Changing a minibinder against an SRPBCC family protein

The target is an SRPBCC family protein from a Bacteroidota bacterium: MKIETKKASLNKSQNEIFEFLSDFRNFEKLMPKDKIEKWTATSETCSFNISGMADIGMKIEKTVPHSEINIISHGKNPFEFTLNVYIEPEGLDKSIAFFIFRGDINPFLKMMAEKPLTNFFNMLVAKMEEIYG

The starting binder has 75 residues: QKKEKKEELYREAKRLYNKLKRILEDGDGDVDEEEEEKLLEKFARAAFELAEYDDDDFDLAFAAFELFEKRKKKQ

The site on the target is largely hydrophobic. It includes a helical stretch from Phe108 to Met123, strand residues Ile50 and Met53, and loop residues Pro78 and Phe79, while Lys35, Ser51, Lys115 and Asn119 offer polar partners. The binder meets it mainly with helix 3.

All structures and effects here are predicted, and none comes from measurement. Each mutant is compared with its parent, the best design so far. Changed residues always belong to the binder, and the partners they touch belong to the target.

Mutant 1. Loop residue Asp55 hydrogen-bonds to target Asn119, and Ala64 in helix 3 grazes Leu109. What do Asp55→Gln and Ala64→Met do?

Prediction: Computed binding goes down, and the parent stays. Met64 reaches target Leu109 and Met112, but Gln55 loses the hydrogen bond and binder Phe48 leaves Leu109 and Ala113. The methionine may displace existing packing.

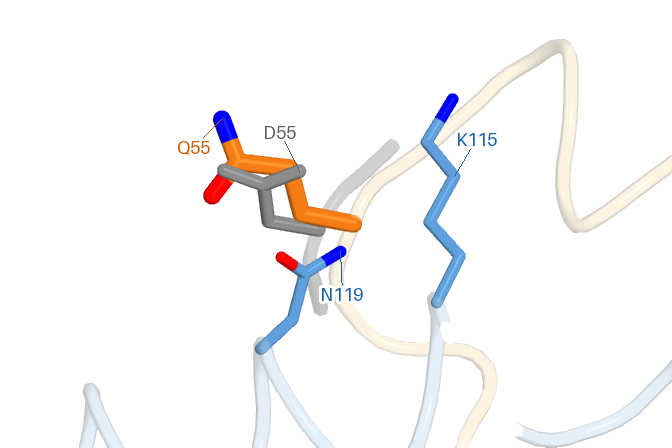
Asp55→Gln, with the old side chain gray, the new one orange, and target Lys115 and Asn119 blue. Each close-up shows one of several predicted models, with close polar atoms joined by dashes; some don't hold up in repeat predictions, and the text doesn't count them.

Mutant 2. Glu41 in helix 2 touches target Phe108. In helix 3, Phe65 covers Pro78, Phe79, Leu109, Ala113 and Leu117, while Glu66 touches Ala54 near the target's like-charged Asp55. What follows from Glu41→Met, Phe65→Val and Glu66→Arg?

Prediction: Computed binding holds about level, and the changes are dropped. Met41 keeps Phe108, Arg66 hydrogen-bonds to the Met53 backbone, and Val65 covers just Phe79, Ile105 and Leu109. Relief of charge repulsion may offset lost packing.

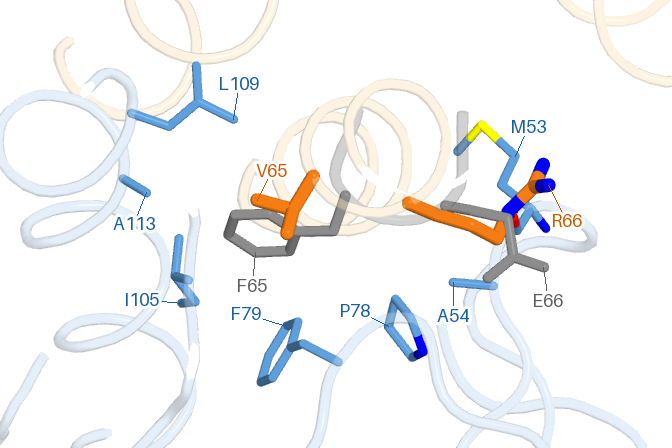
Phe65→Val and Glu66→Arg near target Met53, Pro78, Phe79 and Leu109.

Mutant 3. Glu52 in helix 2 grazes target Lys115, Phe65 covers the Phe79 patch, and Phe68 in helix 3 lies against Asn106, Phe108 and Leu109. How do Glu52→Asp, Phe65→Tyr and Phe68→Met fare?

Prediction: Computed binding goes down, so the parent remains. The mutant cannot be placed reliably on the target, leaving no contacts to explain the result.

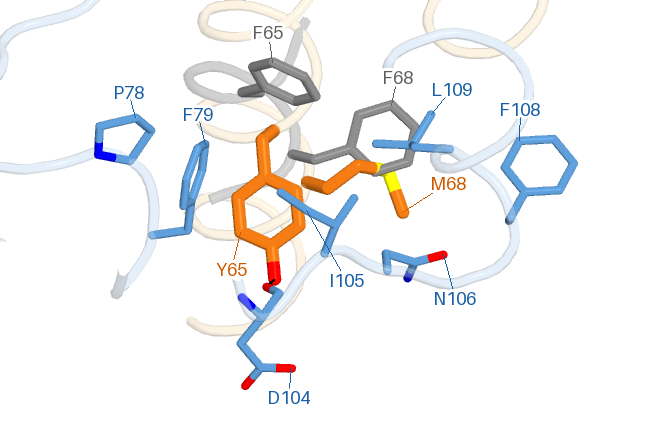
Phe65→Tyr and Phe68→Met near target Phe79, Asn106, Phe108 and Leu109.

Mutant 4. Glu52 and Ala64 only brush target Lys115 and Leu109, respectively, whereas Phe65 packs broadly. What about Glu52→Asp, Ala64→Val and Phe65→Leu?

Prediction: Computed binding is about unchanged, and nothing is kept. Asp52 forms a salt bridge with Lys115, Val64 meets Leu109, and Leu65 gains Ile105 but loses Pro78 and Leu117. These gains and losses may cancel.

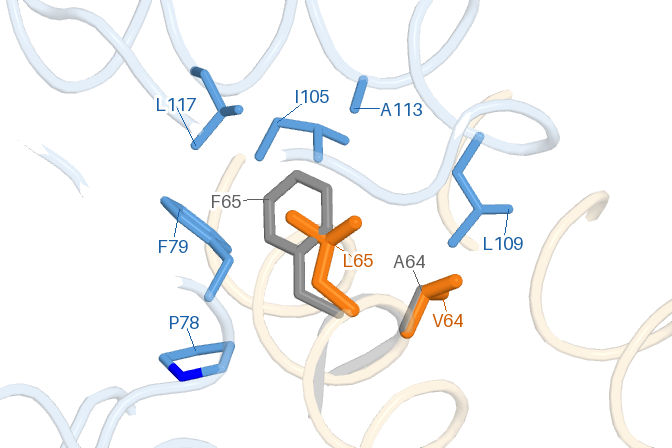
Phe65→Leu and Ala64→Val near target Phe79, Ile105, Leu109 and Ala113.

Mutant 5. Binder Asp55 hydrogen-bonds to target Asn119, and Ala61 in helix 3 rests on Pro116. What happens with Asp55→Pro and Ala61→Ile?

Prediction: Computed binding goes up, and this mutant becomes the parent. Pro55 touches Asn119 without the hydrogen bond, Ile61 spans Pro116 and Leu117, and binder Phe58 gains Ile36 and Ile50. Isoleucine may fill spare hydrophobic space while proline stiffens the loop, though their effects cannot be separated.

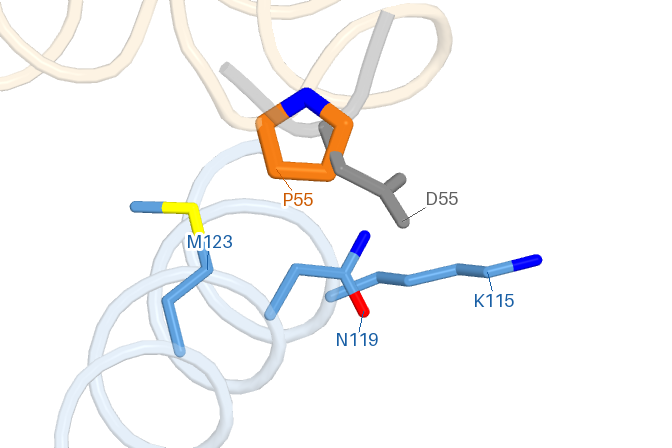
Asp55→Pro beside target Lys115, Asn119 and Met123.

Mutant 6. Asn18 in helix 1 has no lasting partner, and Glu69 in helix 3 touches target Pro78. Do Asn18→Phe and Glu69→Arg matter?

Prediction: Computed binding goes up, and both changes carry forward. Phe18 still lacks a partner and Arg69 still touches Pro78, so direct contacts do not explain it. The effect may be indirect: binder Tyr17 gains a hydrogen bond to the Met53 backbone, and binder Asp57 a salt bridge with Lys35.

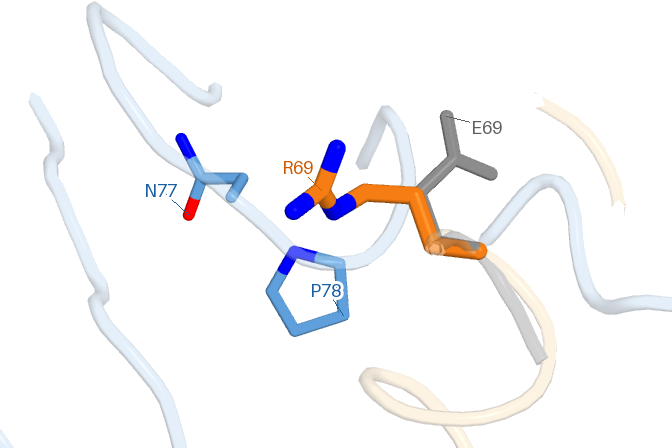
Glu69→Arg beside target Asn77 and Pro78.

Mutant 7. Lys14 in helix 1 makes no regular contact, Ala44 in helix 2 grazes target Leu109 and Met112, and loop residue Asp56 has a backbone hydrogen bond to Lys35. What do Lys14→Arg, Ala44→Leu and Asp56→Asn do?

Prediction: Together they send computed binding up, giving a new parent. Arg14 hydrogen-bonds to the Ser51 backbone, Leu44 rests on Leu109, and Asn56 adds a hydrogen bond to Asp34. A neutral amide probably suits that acidic neighbor better than a carboxylate does, but any of the three could contribute.

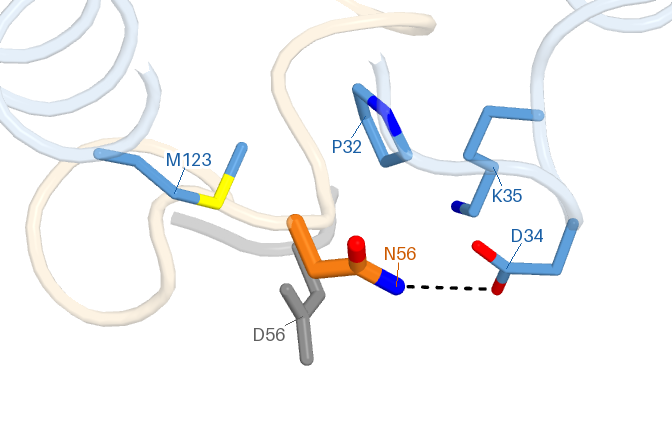
Asp56→Asn near target Pro32, Asp34 and Lys35.

Mutant 8. Asp59 in helix 3 forms a salt bridge with target Lys35, hydrogen-bonds to Ser51 and touches Met53. Phe68 lies against Phe108 and its neighbors. How do Asp59→Glu and Phe68→Leu fare?

Prediction: Computed binding goes down sharply, and neither is kept. Glu59 retains the salt bridge but loses the Ser51 bond, and Leu68 loses Phe108. The longer acid may fit poorly, the aromatic contact may be missed, or both.

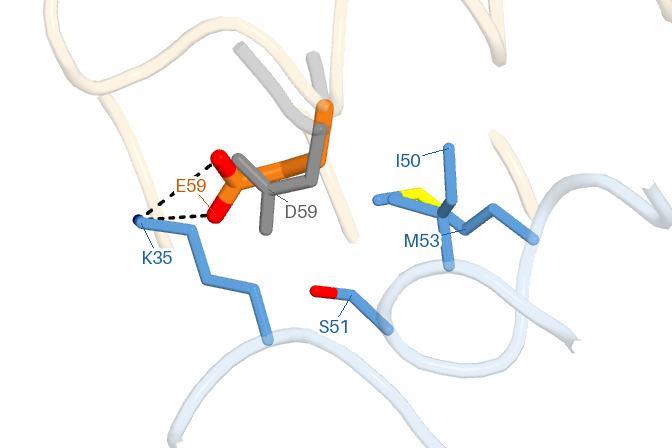
Asp59→Glu among target Lys35, Ile50, Ser51 and Met53.

Mutant 9. Phe48 in helix 2 covers target Leu109, Met112 and Ala113. What if Phe48→Gly accompanies the same Asp59→Glu and Phe68→Leu?

Prediction: Again computed binding goes far down, and the parent stays. Gly48 only brushes Met112, and Leu68 lacks Phe108. Glu59 keeps the Ser51 bond this time, so losing that bond cannot explain both results. Glycine removes packing and may also loosen the helix.

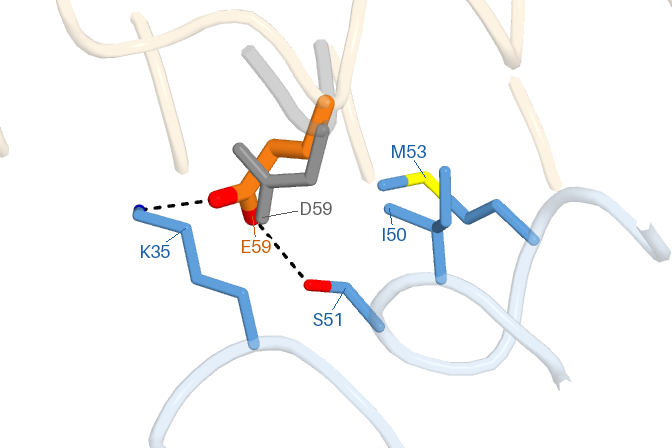
Asp59→Glu with target Lys35, Ser51 and Met53.

Mutant 10. Ala51 in helix 2 touches target Pro116. Phe58 in helix 3 sits among Pro32, Lys35, Ile50, Phe120 and Met123, and Phe65 covers the Phe79 patch. What follows from Ala51→Gly, Phe58→Tyr and Phe65→Leu?

Prediction: Computed binding goes down, and all three are dropped. Gly51 loses its contact, Tyr58 trades Ile50 for Pro116, and Leu65 covers less. Since mutant 4 tolerates Leu65, the glycine or the added hydroxyl seems more suspect.

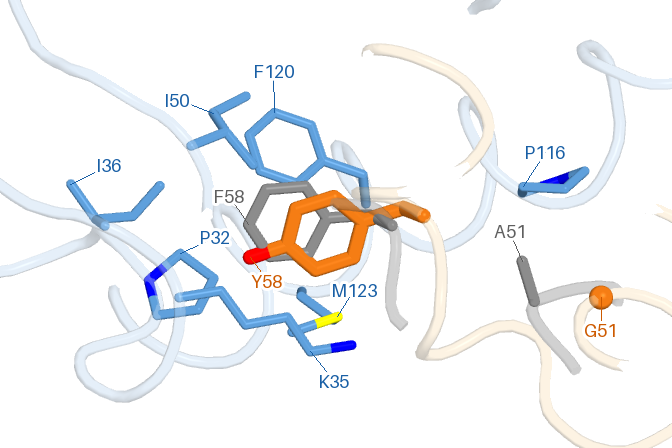
Phe58→Tyr and Ala51→Gly near target Ile50, Pro116, Phe120 and Met123.

Mutant 11. Glu8 in helix 1 has no lasting partner, and Glu66 now only skims target Met53, Ala54 and Pro78. Do Glu8→Arg and Glu66→Asp matter?

Prediction: Computed binding stays much the same, and the parent is retained. Arg8 finds no partner and Asp66 skims the same residues, suggesting that both positions are peripheral.

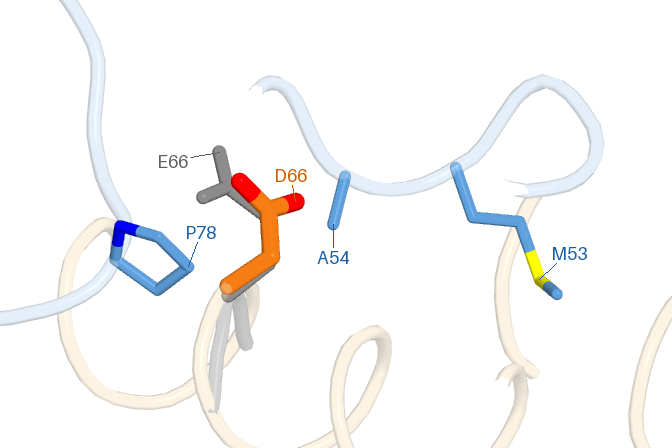
Glu66→Asp near target Met53, Ala54 and Pro78.

Mutant 12. Phe62 in helix 3 contacts target Ile50, Ile56, Phe79 and Leu117. Asp59 bonds to Lys35 and Ser51, and Phe68 meets Phe108. What happens with Asp59→Ala, Phe62→Ile and Phe68→Met?

Prediction: Computed binding goes down steeply, and the mutant is discarded. Ala59 makes neither polar bond, Ile62 trades Ile56 and Leu117 for Ala54 and Pro78, and Met68 holds only Leu109. Polar and hydrophobic losses probably add up.

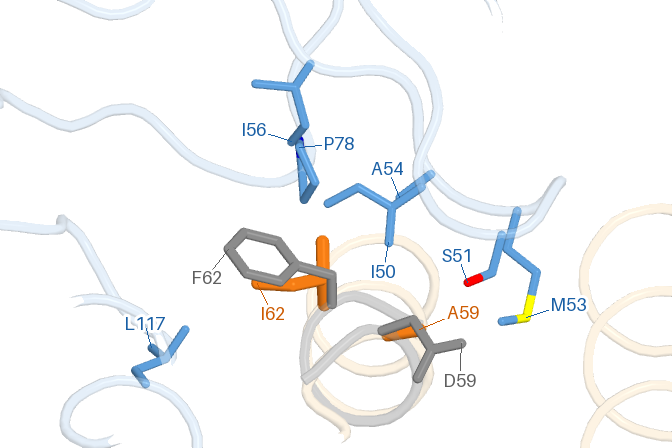
Phe62→Ile and Asp59→Ala near target Ile50, Ser51, Ile56 and Leu117.

Mutant 13. Phe65 stretches from target Pro78 to Leu117, and Phe68 meets Asn106, Phe108 and Leu109. What do Phe65→Ile and Phe68→Gln do?

Prediction: The pair takes computed binding down and is dropped. Ile65 loses Ala113 and Leu117, and Gln68 loses Phe108. Smaller aliphatic residues at 65 are tolerated in mutants 2 and 4, so the missing ring at 68 may matter more.

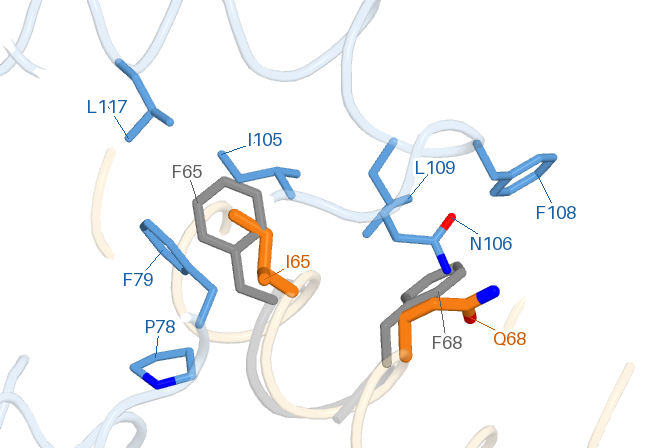
Phe65→Ile and Phe68→Gln near target Phe79, Phe108, Leu109 and Leu117.

Mutant 14. Asp59 links target Lys35 and Ser51, while Phe62 reaches Ile50, Ile56, Phe79 and Leu117. How do Asp59→Glu and Phe62→Thr fare?

Prediction: Computed binding goes far down, leaving the parent in place. Glu59 keeps both polar bonds, but Thr62 touches only Ile50. A small polar residue probably leaves this hydrophobic patch underfilled, although Glu59 may share the blame.

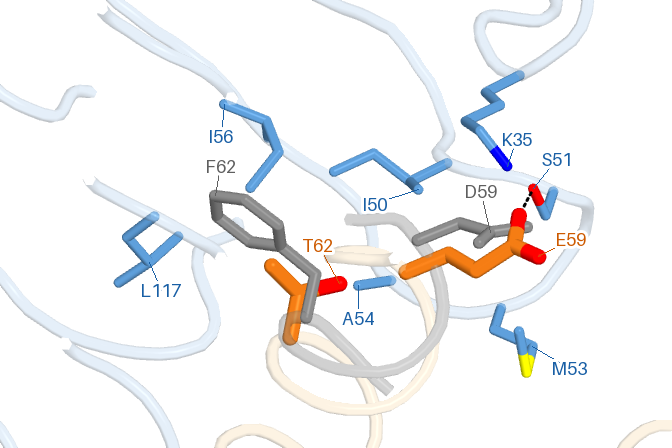
Asp59→Glu and Phe62→Thr near target Lys35, Ile50, Ser51 and Ile56.

Mutant 15. Phe58 lies against target Phe120 and its neighbors, and Phe68 against Phe108. What about Phe58→Glu with Phe68→Met?

Prediction: Computed binding goes down sharply, and neither change survives. No dependable bound arrangement emerges, so new contacts are unknown. Placing a charge in the mostly nonpolar surroundings of position 58 is a plausible cost.

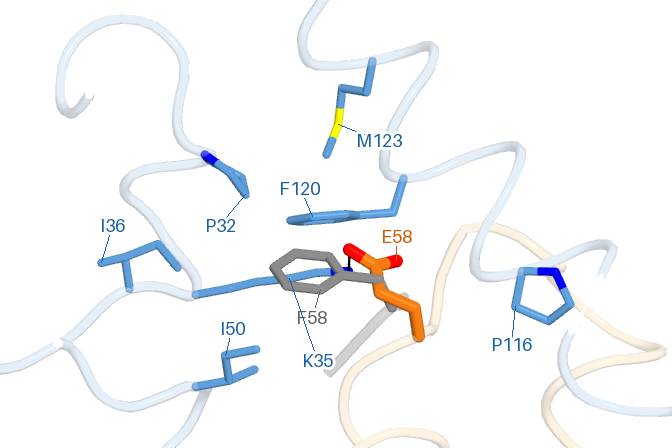
Phe58→Glu with target Pro32, Lys35, Ile50, Phe120 and Met123.

Mutant 16. In this parent, Glu52 has a salt bridge with target Lys115 and a backbone hydrogen bond to Asn119. Ala63 in helix 3 touches Met53. What follows from Glu52→Leu and Ala63→Phe?

Prediction: By a wide margin, computed binding goes down, and the parent stays. Leu52 touches Lys115 and Pro116 without either bond. Phe63 meets Ser51 and Met53, while binder Tyr17 loses its bond to Met53. Lost charge pairing and crowding could both contribute.

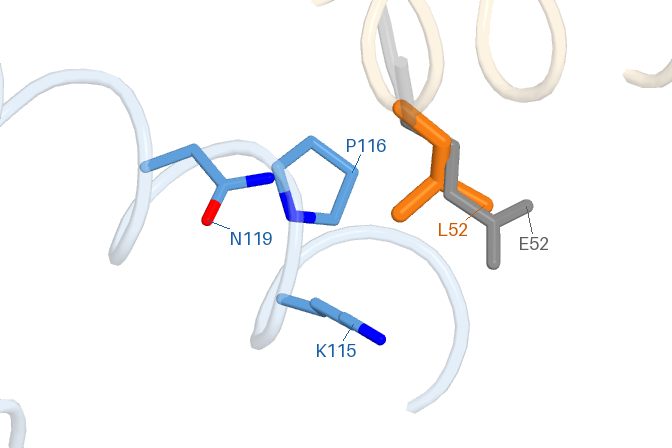
Glu52→Leu beside target Lys115, Pro116 and Asn119.

Mutant 17. Phe58 contacts target Pro32, Lys35, Ile50, Phe120 and Met123, and Ala64 grazes Leu109. What happens with Phe58→Met and Ala64→Val?

Prediction: Computed binding goes down steeply, and both are dropped. Val64 meets Leu109, but Met58 keeps only Phe120. Because mutant 4 tolerates Val64, the likelier cause is that a flexible chain cannot replace the broad ring.

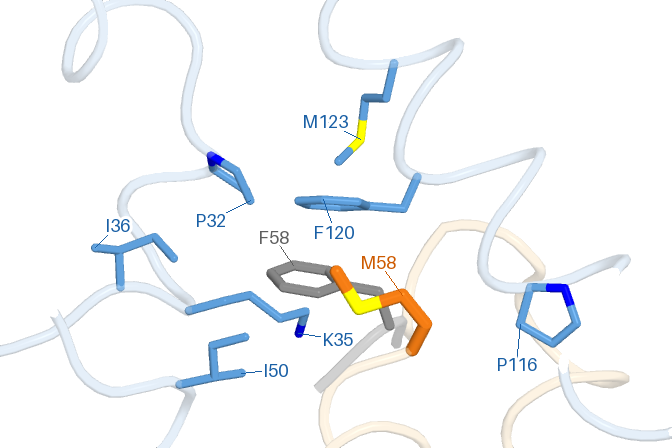
Phe58→Met among target Pro32, Ile50, Phe120 and Met123.

Mutant 18. Tyr17 in helix 1 lies on target Met53 and bonds to its backbone, Asn56 bonds to Asp34, and Ala63 also touches Met53. How do Tyr17→Lys, Asn56→Asp and Ala63→Leu fare?

Prediction: Computed binding goes far down, and the parent stands. Leu63 still touches Met53, but Lys17 hardly does. Asp56 loses the Asp34 bond, and binder Arg14 loses its bond to Ser51. A disrupted network around Met53 and repulsion from Asp34 are likely contributors.

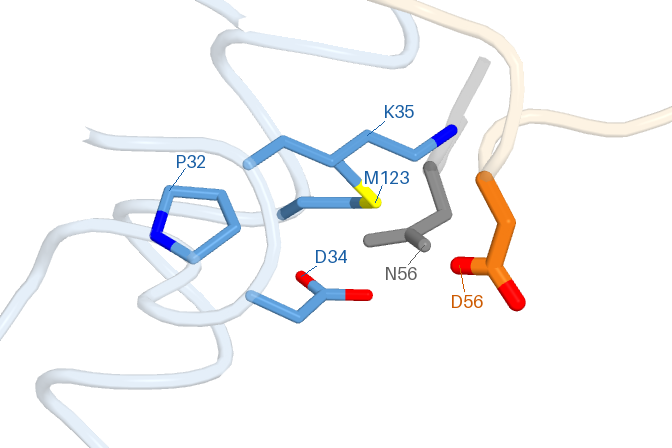
Asn56→Asp near target Pro32, Asp34 and Lys35.

The best design is mutant 7, with computed binding far above the start. It carries Lys14→Arg, Asn18→Phe, Ala44→Leu, Asp55→Pro, Asp56→Asn, Ala61→Ile and Glu69→Arg.

Its sequence is: QKKEKKEELYREARRLYFKLKRILEDGDGDVDEEEEEKLLEKFLRAAFELAEYDPNDFDLIFAAFELFRKRKKKQ

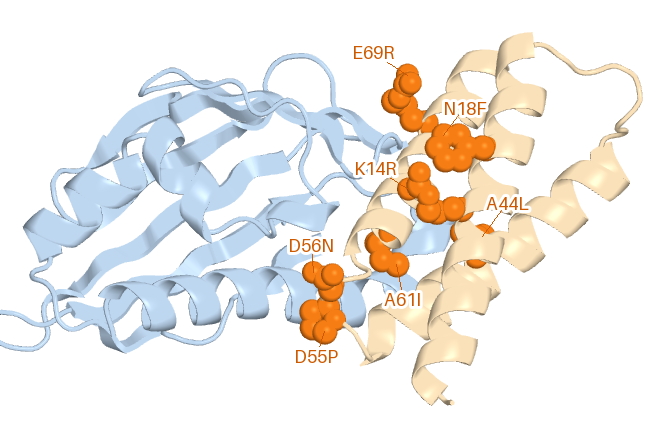
The final complex, with the target pale blue, the binder pale orange, and side chains that differ from the start as orange spheres.

For this target, the predictions favor a helix 3 with phenylalanines at 58, 62 and 68, a hydrophobic residue at 65, where size seems more negotiable, and a short acid at 59 linking target Lys35 and Ser51. Because changes always come in groups, each preference is an inference.

Around that core, they favor nonpolar packing from binder Leu44, Phe48, Pro55 and Ile61. Polar links run from binder Arg14, Tyr17, Glu52 and Asn56 to target Ser51, Met53, Lys115 and Asp34, respectively. The predictions argue against glycine in helix 2, bulk at 63, lengthening or removing the acid at 59, and smaller or more polar replacements for the rings at 58, 62 and 68.